# An antibody Fv against a ribbon-helix-helix protein

The target is a predicted DNA-binding protein from Pseudomonadota with a ribbon-helix-helix domain. The site is mostly helical, with a short loop and a little strand, and mixes charged side chains with hydrophobic ones.

Target sequence: MTSSRPVKRSLSLHGHRTSVSLEEEFWEAFRDIARDRGVALNALAAEIDESRGMDSGLASAIRLYVLRHYRQRA

Starting heavy and light chains: VH: QVQLQQPGAELVKPGASVKLSCKASGYTDIFSPTNWVKQRPGQGLEWIGNVGLFYGTKNYNEKFKNKATLTVDTSSSTAYMQLSSLTSDDSAFYYCVRQEERFAEYWGQGTLVTVSA VL: EIVMTQAAPSVPVTPGESVSISCRSSKSLEDDDGEINLNWFLQRPGQSPQLLIYRVSNRASGVPDRFSGSGSETAFTLRTSRVEAEDVGVYYCMQMLDQPYTFGSGTKLELK

The two are predicted to dock like this:
Amino acid sequence: MTSSRPVKRSLSLHGHRTSVSLEEEFWEAFRDIARDRGVALNALAAEIDESRGMDSGLASAIRLYVLRHYRQRA
Amino acid sequence: QVQLQQPGAELVKPGASVKLSCKASGYTDIFSPTNWVKQRPGQGLEWIGNVGLFYGTKNYNEKFKNKATLTVDTSSSTAYMQLSSLTSDDSAFYYCVRQEERFAEYWGQGTLVTVSA
Amino acid sequence: EIVMTQAAPSVPVTPGESVSISCRSSKSLEDDDGEINLNWFLQRPGQSPQLLIYRVSNRASGVPDRFSGSGSETAFTLRTSRVEAEDVGVYYCMQMLDQPYTFGSGTKLELK
């Protein structure tokens, strides 16, 4: 059973480190999307971050990205 | 299969602007961005930037930030790049590129922009 | 910005020979997921670039198994065995770790 608690994850964005708290299922789905496309995880996170602007919103932005990604396939 | 359709050539005058199109078909992921790459004849490749089809998020190589403007028309699945204040240095092939699922990568045939008085 | 260096501008080969093409990056191309984001392209005369190898060593769909890639961190090699006429063109390495994404200057493979 996968934990539902957010876990702090470290990401390198544009040459500096930041952190985001994500539940295991969202983190793994985010990694799967990057791996499947052959896109660096850092690059995908940076694209999402630039559309949202602020560190405090990055976890939400990633969750929405993951949700929308899999919904477009349903 | 994904296909990226670009016009073959554009002949333009110095100082003018040109708007290049890249129409995507057969893609399955609207969140994958469309990238633009410049290649002057007989020379190497430079990444210009990309634009996301769904959010319209734009990322630019700083070198091109004041030269290129990237936009998208989601309804027609078409990405655009406008090049402004054209000079002979802008004469090049311009490719659009998409990365899709399962490590697939698709390149347009390129548009040859020729800047000539 | 990450600088990609291909020291050899051209490599002459005889058909049937094996050849290696080198590429170095100015920093590690490893992302936070442990993947190394180095791709190889072939641009045949008059054509768009074609992806050959992604993430160091993985052949793209339809690429013959005579092409292989290797390397780690900042030093990378593309190898092709039994060179054929269709392998003539310019080979580019490309990093996709950090924007702006950057290409090497290219290595032209020429038949002797």

Every structure and binding effect here is inferred by computation, not observed in an experiment. Numbering runs sequentially along each chain, with no antibody numbering scheme. Each mutant is built on and compared with the incumbent, the best design so far.

## The target's G38–A40 loop and neighboring helices

In the starting design, heavy-chain Y55 hydrogen-bonds to target R68, and heavy-chain F103 lies against R35, D36 and G38. Light-chain D33 forms salt bridges with target R31 and R35. How should heavy-chain Y55F/F103Y with light-chain D33H rank in predicted binding?

Result: Below the incumbent. No reliable pose emerges. Losing a hydroxyl and a negative charge that both face arginines could hurt, but the three mutations cannot be separated.

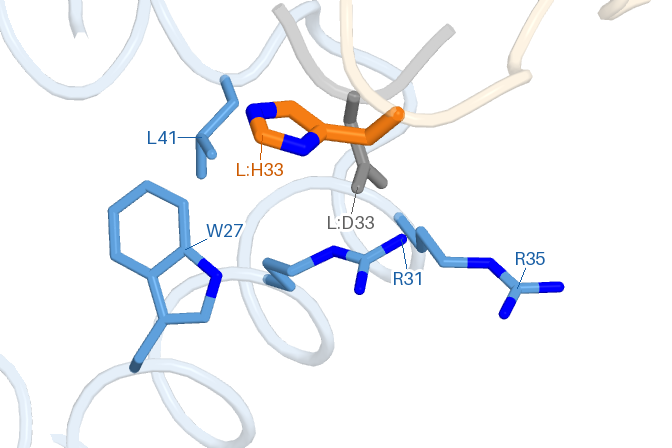
Light-chain D33H beside target W27, R31, R35 and L41, with the old side chain gray, the new one orange and target residues blue. Only one of the repeated predictions is pictured each time, with dashes for its possible hydrogen bonds; only those that persist from model to model count as bonds in the text.

Heavy-chain S32 and light-chain Y101 only graze target R37 and A43, respectively, while heavy-chain F103 covers R35, D36 and G38. Is heavy-chain S32T/F103I with light-chain Y101W predicted to give the target a stronger partner?

Result: No, a weaker one. Its placement is uncertain, though branched isoleucine may be a poor substitute for a flat ring.

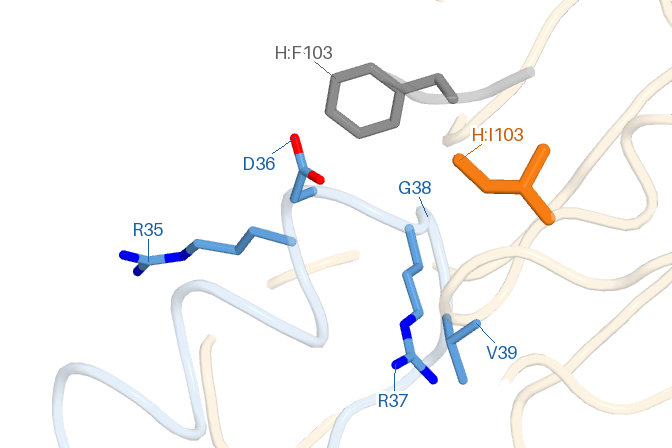
Heavy-chain F103I, laid onto the incumbent's pose, near target R35 through V39.

Light-chain N37 rests against A40 in the target's loop. Does N37S undermine the incumbent's modelled binding?

Result: Yes, it does. There is no dependable pose to inspect, but serine may be too short to reach the loop.

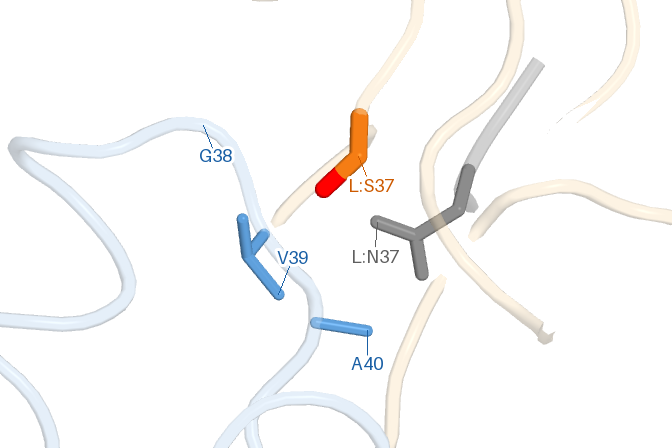
Light-chain N37S beside target G38, V39 and A40.

Heavy-chain T28 brushes target Q72, and heavy-chain E101 pairs with R73 while sitting near the like-charged D36. Light-chain R55 hydrogen-bonds to the target's V39 backbone. Does heavy-chain T28I/E101R with light-chain R55L raise predicted binding?

Result: It doesn't; it lowers it. The complex is unresolved. Arginine facing target R73 could be repelled, although either other mutation might be responsible.

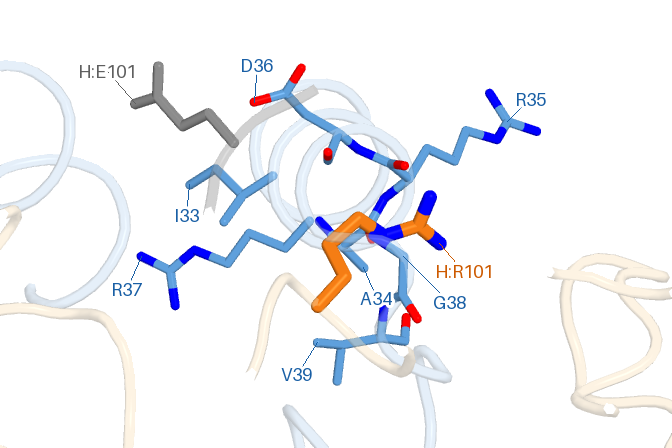
Heavy-chain E101R, overlaid on the incumbent's pose, beside target I33 through V39.

Light-chain R55 binds the target's V39 backbone, and light-chain Y101 lies just within reach of A43. What would you anticipate for binding from R55L/Y101W?

Result: A predicted decline, with no settled pose. Both mutations have appeared in weaker mutants, but neither has yet been isolated.

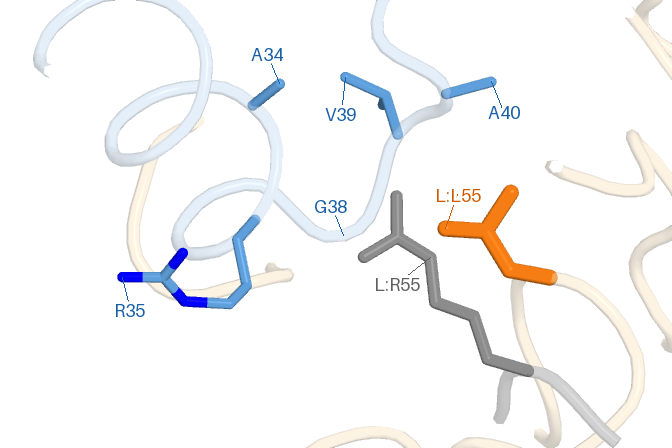
Light-chain R55L near target R35, G38, V39 and A40.

## The target's strand and the rim of the site

Heavy-chain R102 hydrogen-bonds to target D36 through its backbone. Light-chain D32 touches target L11, hydrogen-bonds to S12 and N42, and forms a salt bridge with R17. Where should heavy-chain R102N with light-chain D32S rank in predicted binding?

Result: Below the incumbent. No trustworthy pose is available. Serine may give up aspartate's contacts while offering little in exchange, and R102N may also contribute.

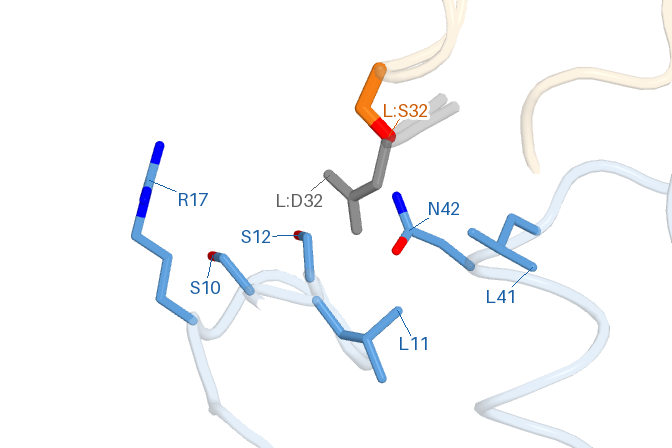
Light-chain D32S among target L11, S12, R17, L41 and N42.

Heavy-chain I30 makes a backbone hydrogen bond to target Q72, and light-chain Y101 skims A43. Is heavy-chain I30A with light-chain Y101P expected to make a stronger partner?

Result: No, a weaker one, without a clear pose. Alanine retains the backbone groups, so the old contacts explain little; lost bulk or a proline-distorted loop are possibilities.

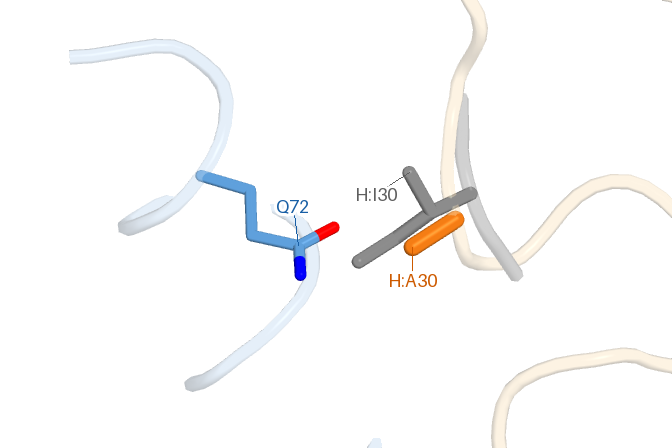
Heavy-chain I30A next to target Q72.

Light-chain R55 donates a hydrogen bond to the target's V39 backbone. Does R55L alone undermine predicted binding?

Result: Yes, it undermines it. The pose is uncertain, but leucine's side chain cannot donate that bond. This loss might also account for the two earlier mutants carrying R55L.

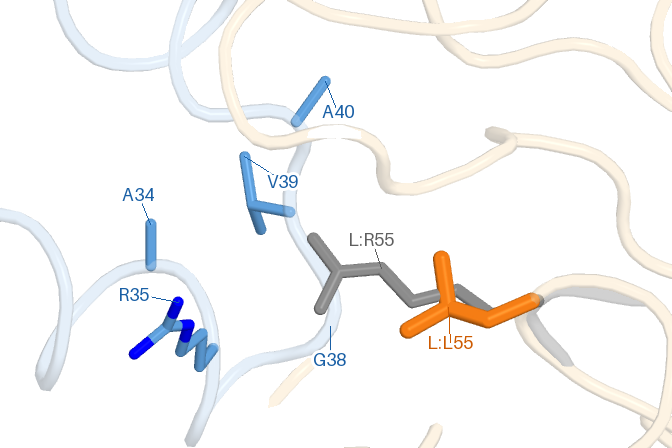
Light-chain R55L, superimposed on the incumbent's pose, near target R35, G38, V39 and A40.

Light-chain D32 touches target L11 and makes polar contacts with S12, R17 and N42. Does D32I raise predicted binding?

Result: It does, and this mutant becomes the incumbent. Isoleucine packs against target W27 and L41, suggesting that hydrophobic contact is worth more here than aspartate's network, which must compete with water. The fit shifts elsewhere too: heavy-chain Y55 reaches target I48 and heavy-chain T57 moves from S51 to E47, while heavy-chain F103 loses some contact.

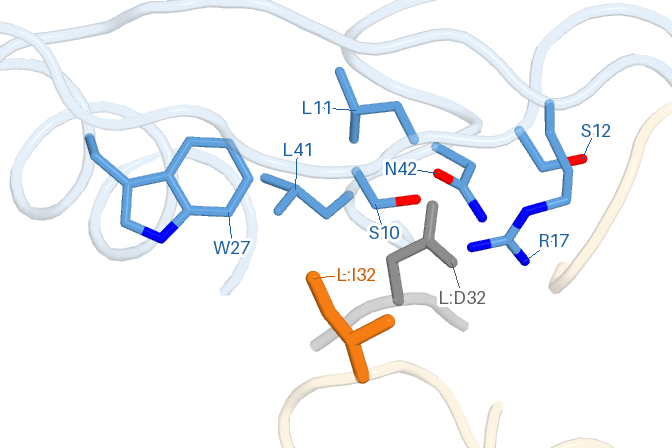
Light-chain D32I among target L11, S12, R17, W27, L41 and N42.

Heavy-chain G52 has no consistent target contact. Light-chain D33 now pairs with target R31, and light-chain N37 rests on A40. What binding outcome would you expect from heavy-chain G52W with light-chain D33N/N37F?

Result: A predicted improvement, so all three carry forward. Tryptophan packs against target L44 and E47, phenylalanine spans G38 to A40, and asparagine hydrogen-bonds to R31. Heavy-chain D29 and S32 also engage target R37. The rings plausibly fill unused space, though no single mutation can take the credit.

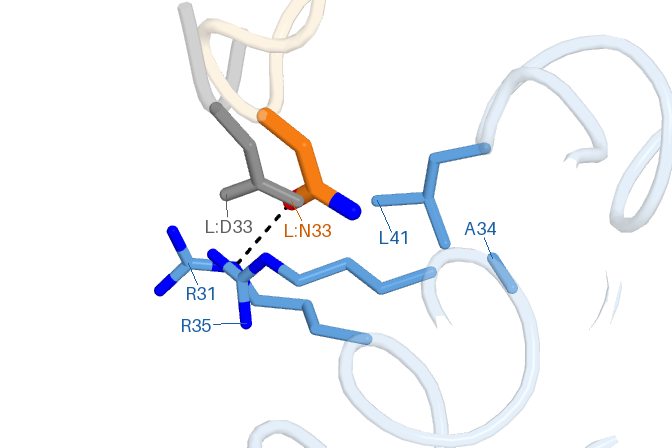
Light-chain D33N beside target R31, A34, R35 and L41.

## The heavy-chain loops and the target's later helices

Heavy-chain T57 hydrogen-bonds to target E47 and touches S51, while heavy-chain E101 pairs with R73. Light-chain N33 hydrogen-bonds to target R31. How should heavy-chain T57V/E101S with light-chain N33D rank in predicted binding?

Result: Far below the incumbent. No credible pose emerges. Valine lacks threonine's hydroxyl and serine cannot form a salt bridge, so either loss could matter.

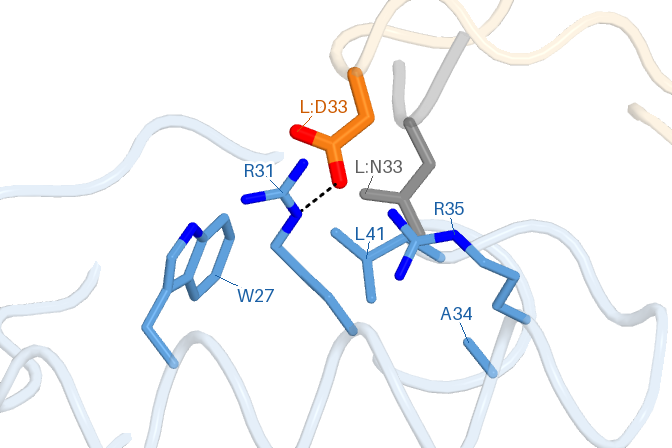
Light-chain N33D near target W27, R31, R35 and L41.

Heavy-chain F54 leans on target R68, and heavy-chain E101 sits between the attractive R73 and the repulsive D36. Is F54Y/E101S predicted to be a stronger partner?

Result: No, an equivalent one, and the incumbent stays. Tyrosine adds a hydrogen bond to target R68, while serine gives up both attraction and repulsion. These changes may cancel, which makes E101S alone a less likely cause of the previous drop.

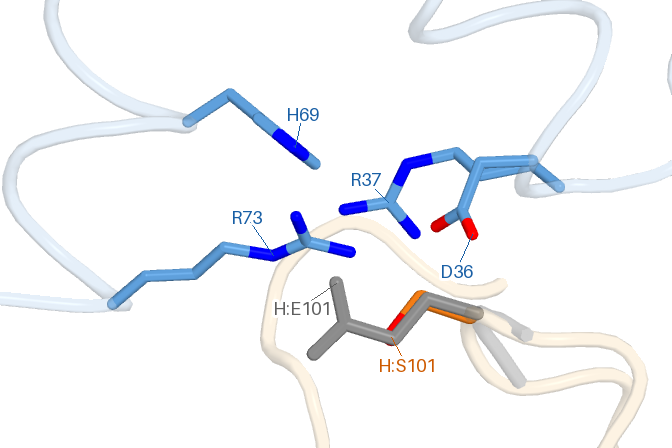
Heavy-chain E101S among target D36, R37, H69 and R73.

Heavy-chain F31 nestles against target Y65, R68, H69 and Q72. Light-chain N33 touches target R31 and L41. Does heavy-chain F31L with light-chain N33G undermine modelled binding?

Result: No, it keeps pace, without displacing the incumbent. Leucine retains all those neighbors but Q72, and glycine hydrogen-bonds to target R31 through its backbone. The essential contacts seem to survive with smaller residues.

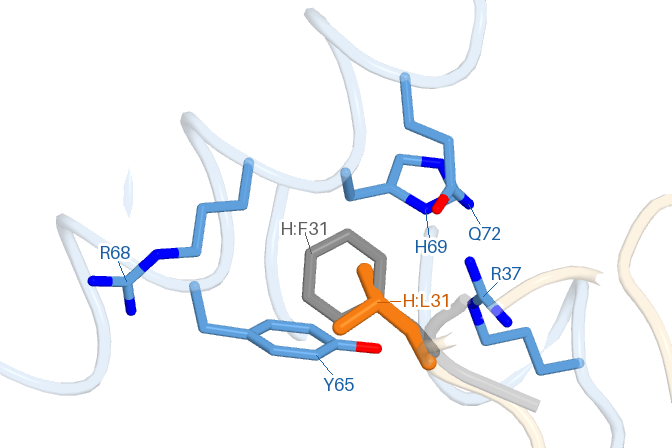
Heavy-chain F31L against target R37, Y65, R68, H69 and Q72.

Heavy-chain Y55 now lies against target S51 and Y65, and light-chain N33 hydrogen-bonds to R31. Does heavy-chain Y55L with light-chain N33D raise predicted binding?

Result: It does, by a wide margin, giving a new incumbent. Leucine contacts target E47, I48, S51 and Y65, and aspartate restores the R31 salt bridge. Heavy-chain F54 reaches target Y65, and heavy-chain Q99 bonds to the R37 and G38 backbone. Compact leucine may let the heavy chain seat more closely, though the two mutations share the credit. Since N33D is acceptable here, suspicion for the earlier steep drop leans toward heavy-chain T57V.

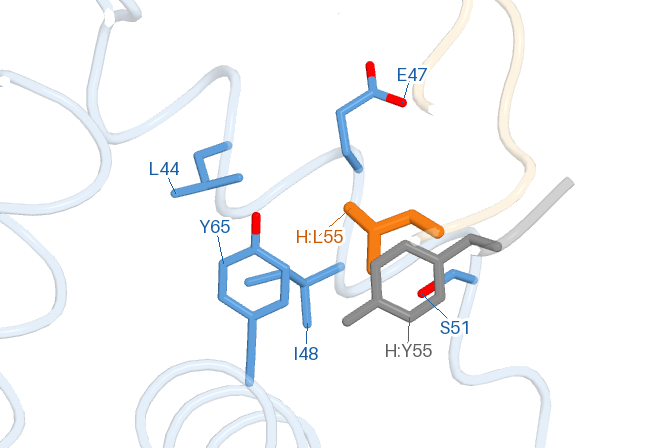
Heavy-chain Y55L among target L44, E47, I48, S51 and Y65.

## Around target R37 and E47

Heavy-chain E100 grazes target D36 and R37. Light-chain D33 pairs with target R31, and light-chain L97 brushes A40. What would you anticipate from heavy-chain E100P with light-chain D33N/L97Y?

Result: A decline in predicted binding. Proline gains a backbone hydrogen bond to target R37, but heavy-chain F31, S32 and Q99 lose theirs to that residue. Asparagine trades the salt bridge for a hydrogen bond, and tyrosine adds little contact. The disturbed R37 network is a plausible cause.

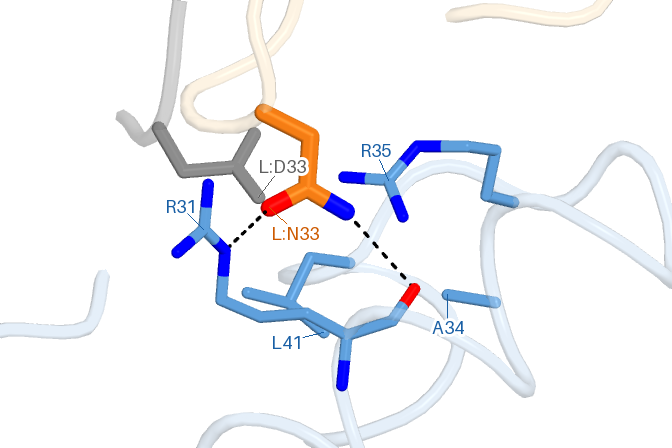
Light-chain D33N alongside target R31, A34, R35 and L41.

Light-chain Q99 makes only glancing contact with target E47. Where should light-chain Q99Y rank in predicted binding?

Result: Below the incumbent. Both the tyrosine and heavy-chain W52 gain hydrogen bonds to target E47, but heavy-chain Q99 loses its bond to the G38 backbone. The ring may nudge the interface out of register; the contacts alone don't settle it.

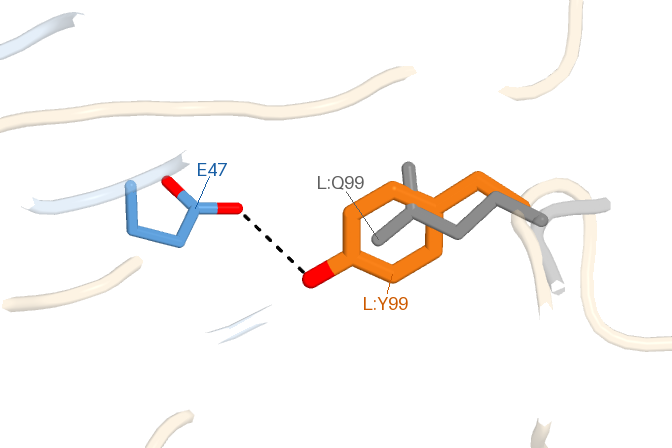
Light-chain Q99Y next to target E47.

Heavy-chain F54 packs against target Y65 and R68, heavy-chain N59 hydrogen-bonds to E47, and heavy-chain E101 touches R37 and pairs with R73. Is F54W/N59R/E101I expected to give the target a stronger partner?

Result: No, a far weaker one. Tryptophan keeps the same neighbors, and arginine forms salt bridges with target E47 and E50. Isoleucine merely packs on R73, and heavy-chain Q99 loses its bond to the R37 backbone. Crowding or lost polar contacts may contribute, but nothing clearly explains so large a drop.

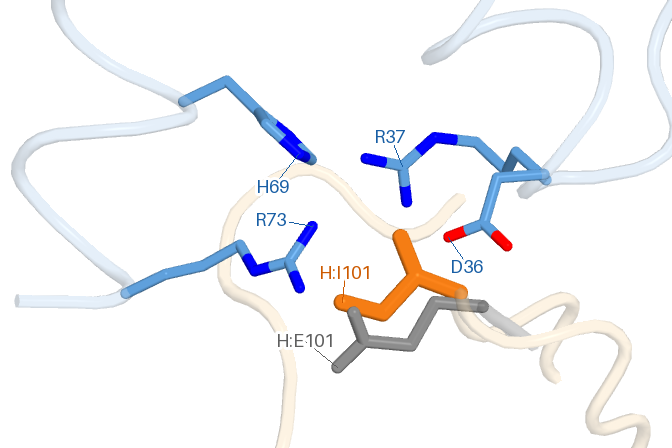
Heavy-chain E101I near target D36, R37, H69 and R73.

## The whole interface

The best design carries heavy-chain G52W/Y55L and light-chain D32I/N37F, with light-chain D33 restored. It is predicted to bind far better than the start, through a confidently modelled interface.

Final sequences: VH: QVQLQQPGAELVKPGASVKLSCKASGYTDIFSPTNWVKQRPGQGLEWIGNVWLFLGTKNYNEKFKNKATLTVDTSSSTAYMQLSSLTSDDSAFYYCVRQEERFAEYWGQGTLVTVSA VL: EIVMTQAAPSVPVTPGESVSISCRSSKSLEDIDGEIFLNWFLQRPGQSPQLLIYRVSNRASGVPDRFSGSGSETAFTLRTSRVEAEDVGVYYCMQMLDQPYTFGSGTKLELK

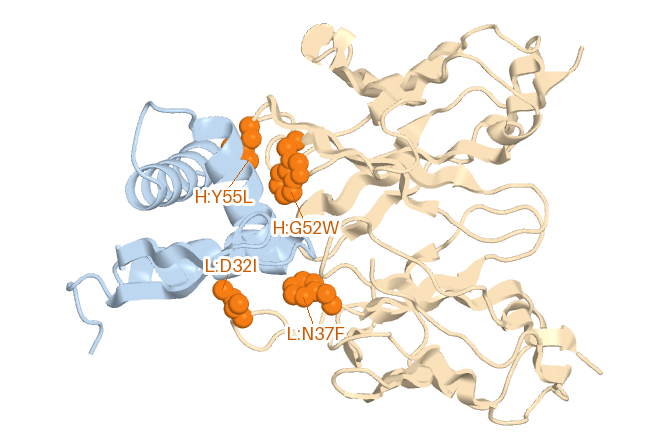
The final complex, with the target pale blue, the binder pale orange and side chains that differ from the start as orange spheres.

The predictions favor hydrophobic side chains at several sites. On the heavy chain, W52 covers target V39, L44 and E47, L55 fits against I48, S51 and Y65, and F31 and F54 meet Y65 and R68. Leucine at 31 and tyrosine at 54 appear tolerated. On the light chain, F37 covers the target's G38–A40 loop, and I32 ends up against L11 and N42. Of the retained mutations, only D32I is tested alone.

They also favor polar partners around that packing: light-chain D33 and E35 for target R31 and R35, light-chain R55 for the nearby backbone, heavy-chain D29, S32 and Q99 for R37, and heavy-chain T57 and N59 for E47. Heavy-chain R102 and F103 hold target D36 through their backbones.

On the light chain, the predictions argue against serine at 37, leucine at 55 and tyrosine at 99. More tentatively, they discourage removing the hydroxyl of heavy-chain T57 or buying new hydrogen bonds and salt bridges at the expense of those to target R37 and G38.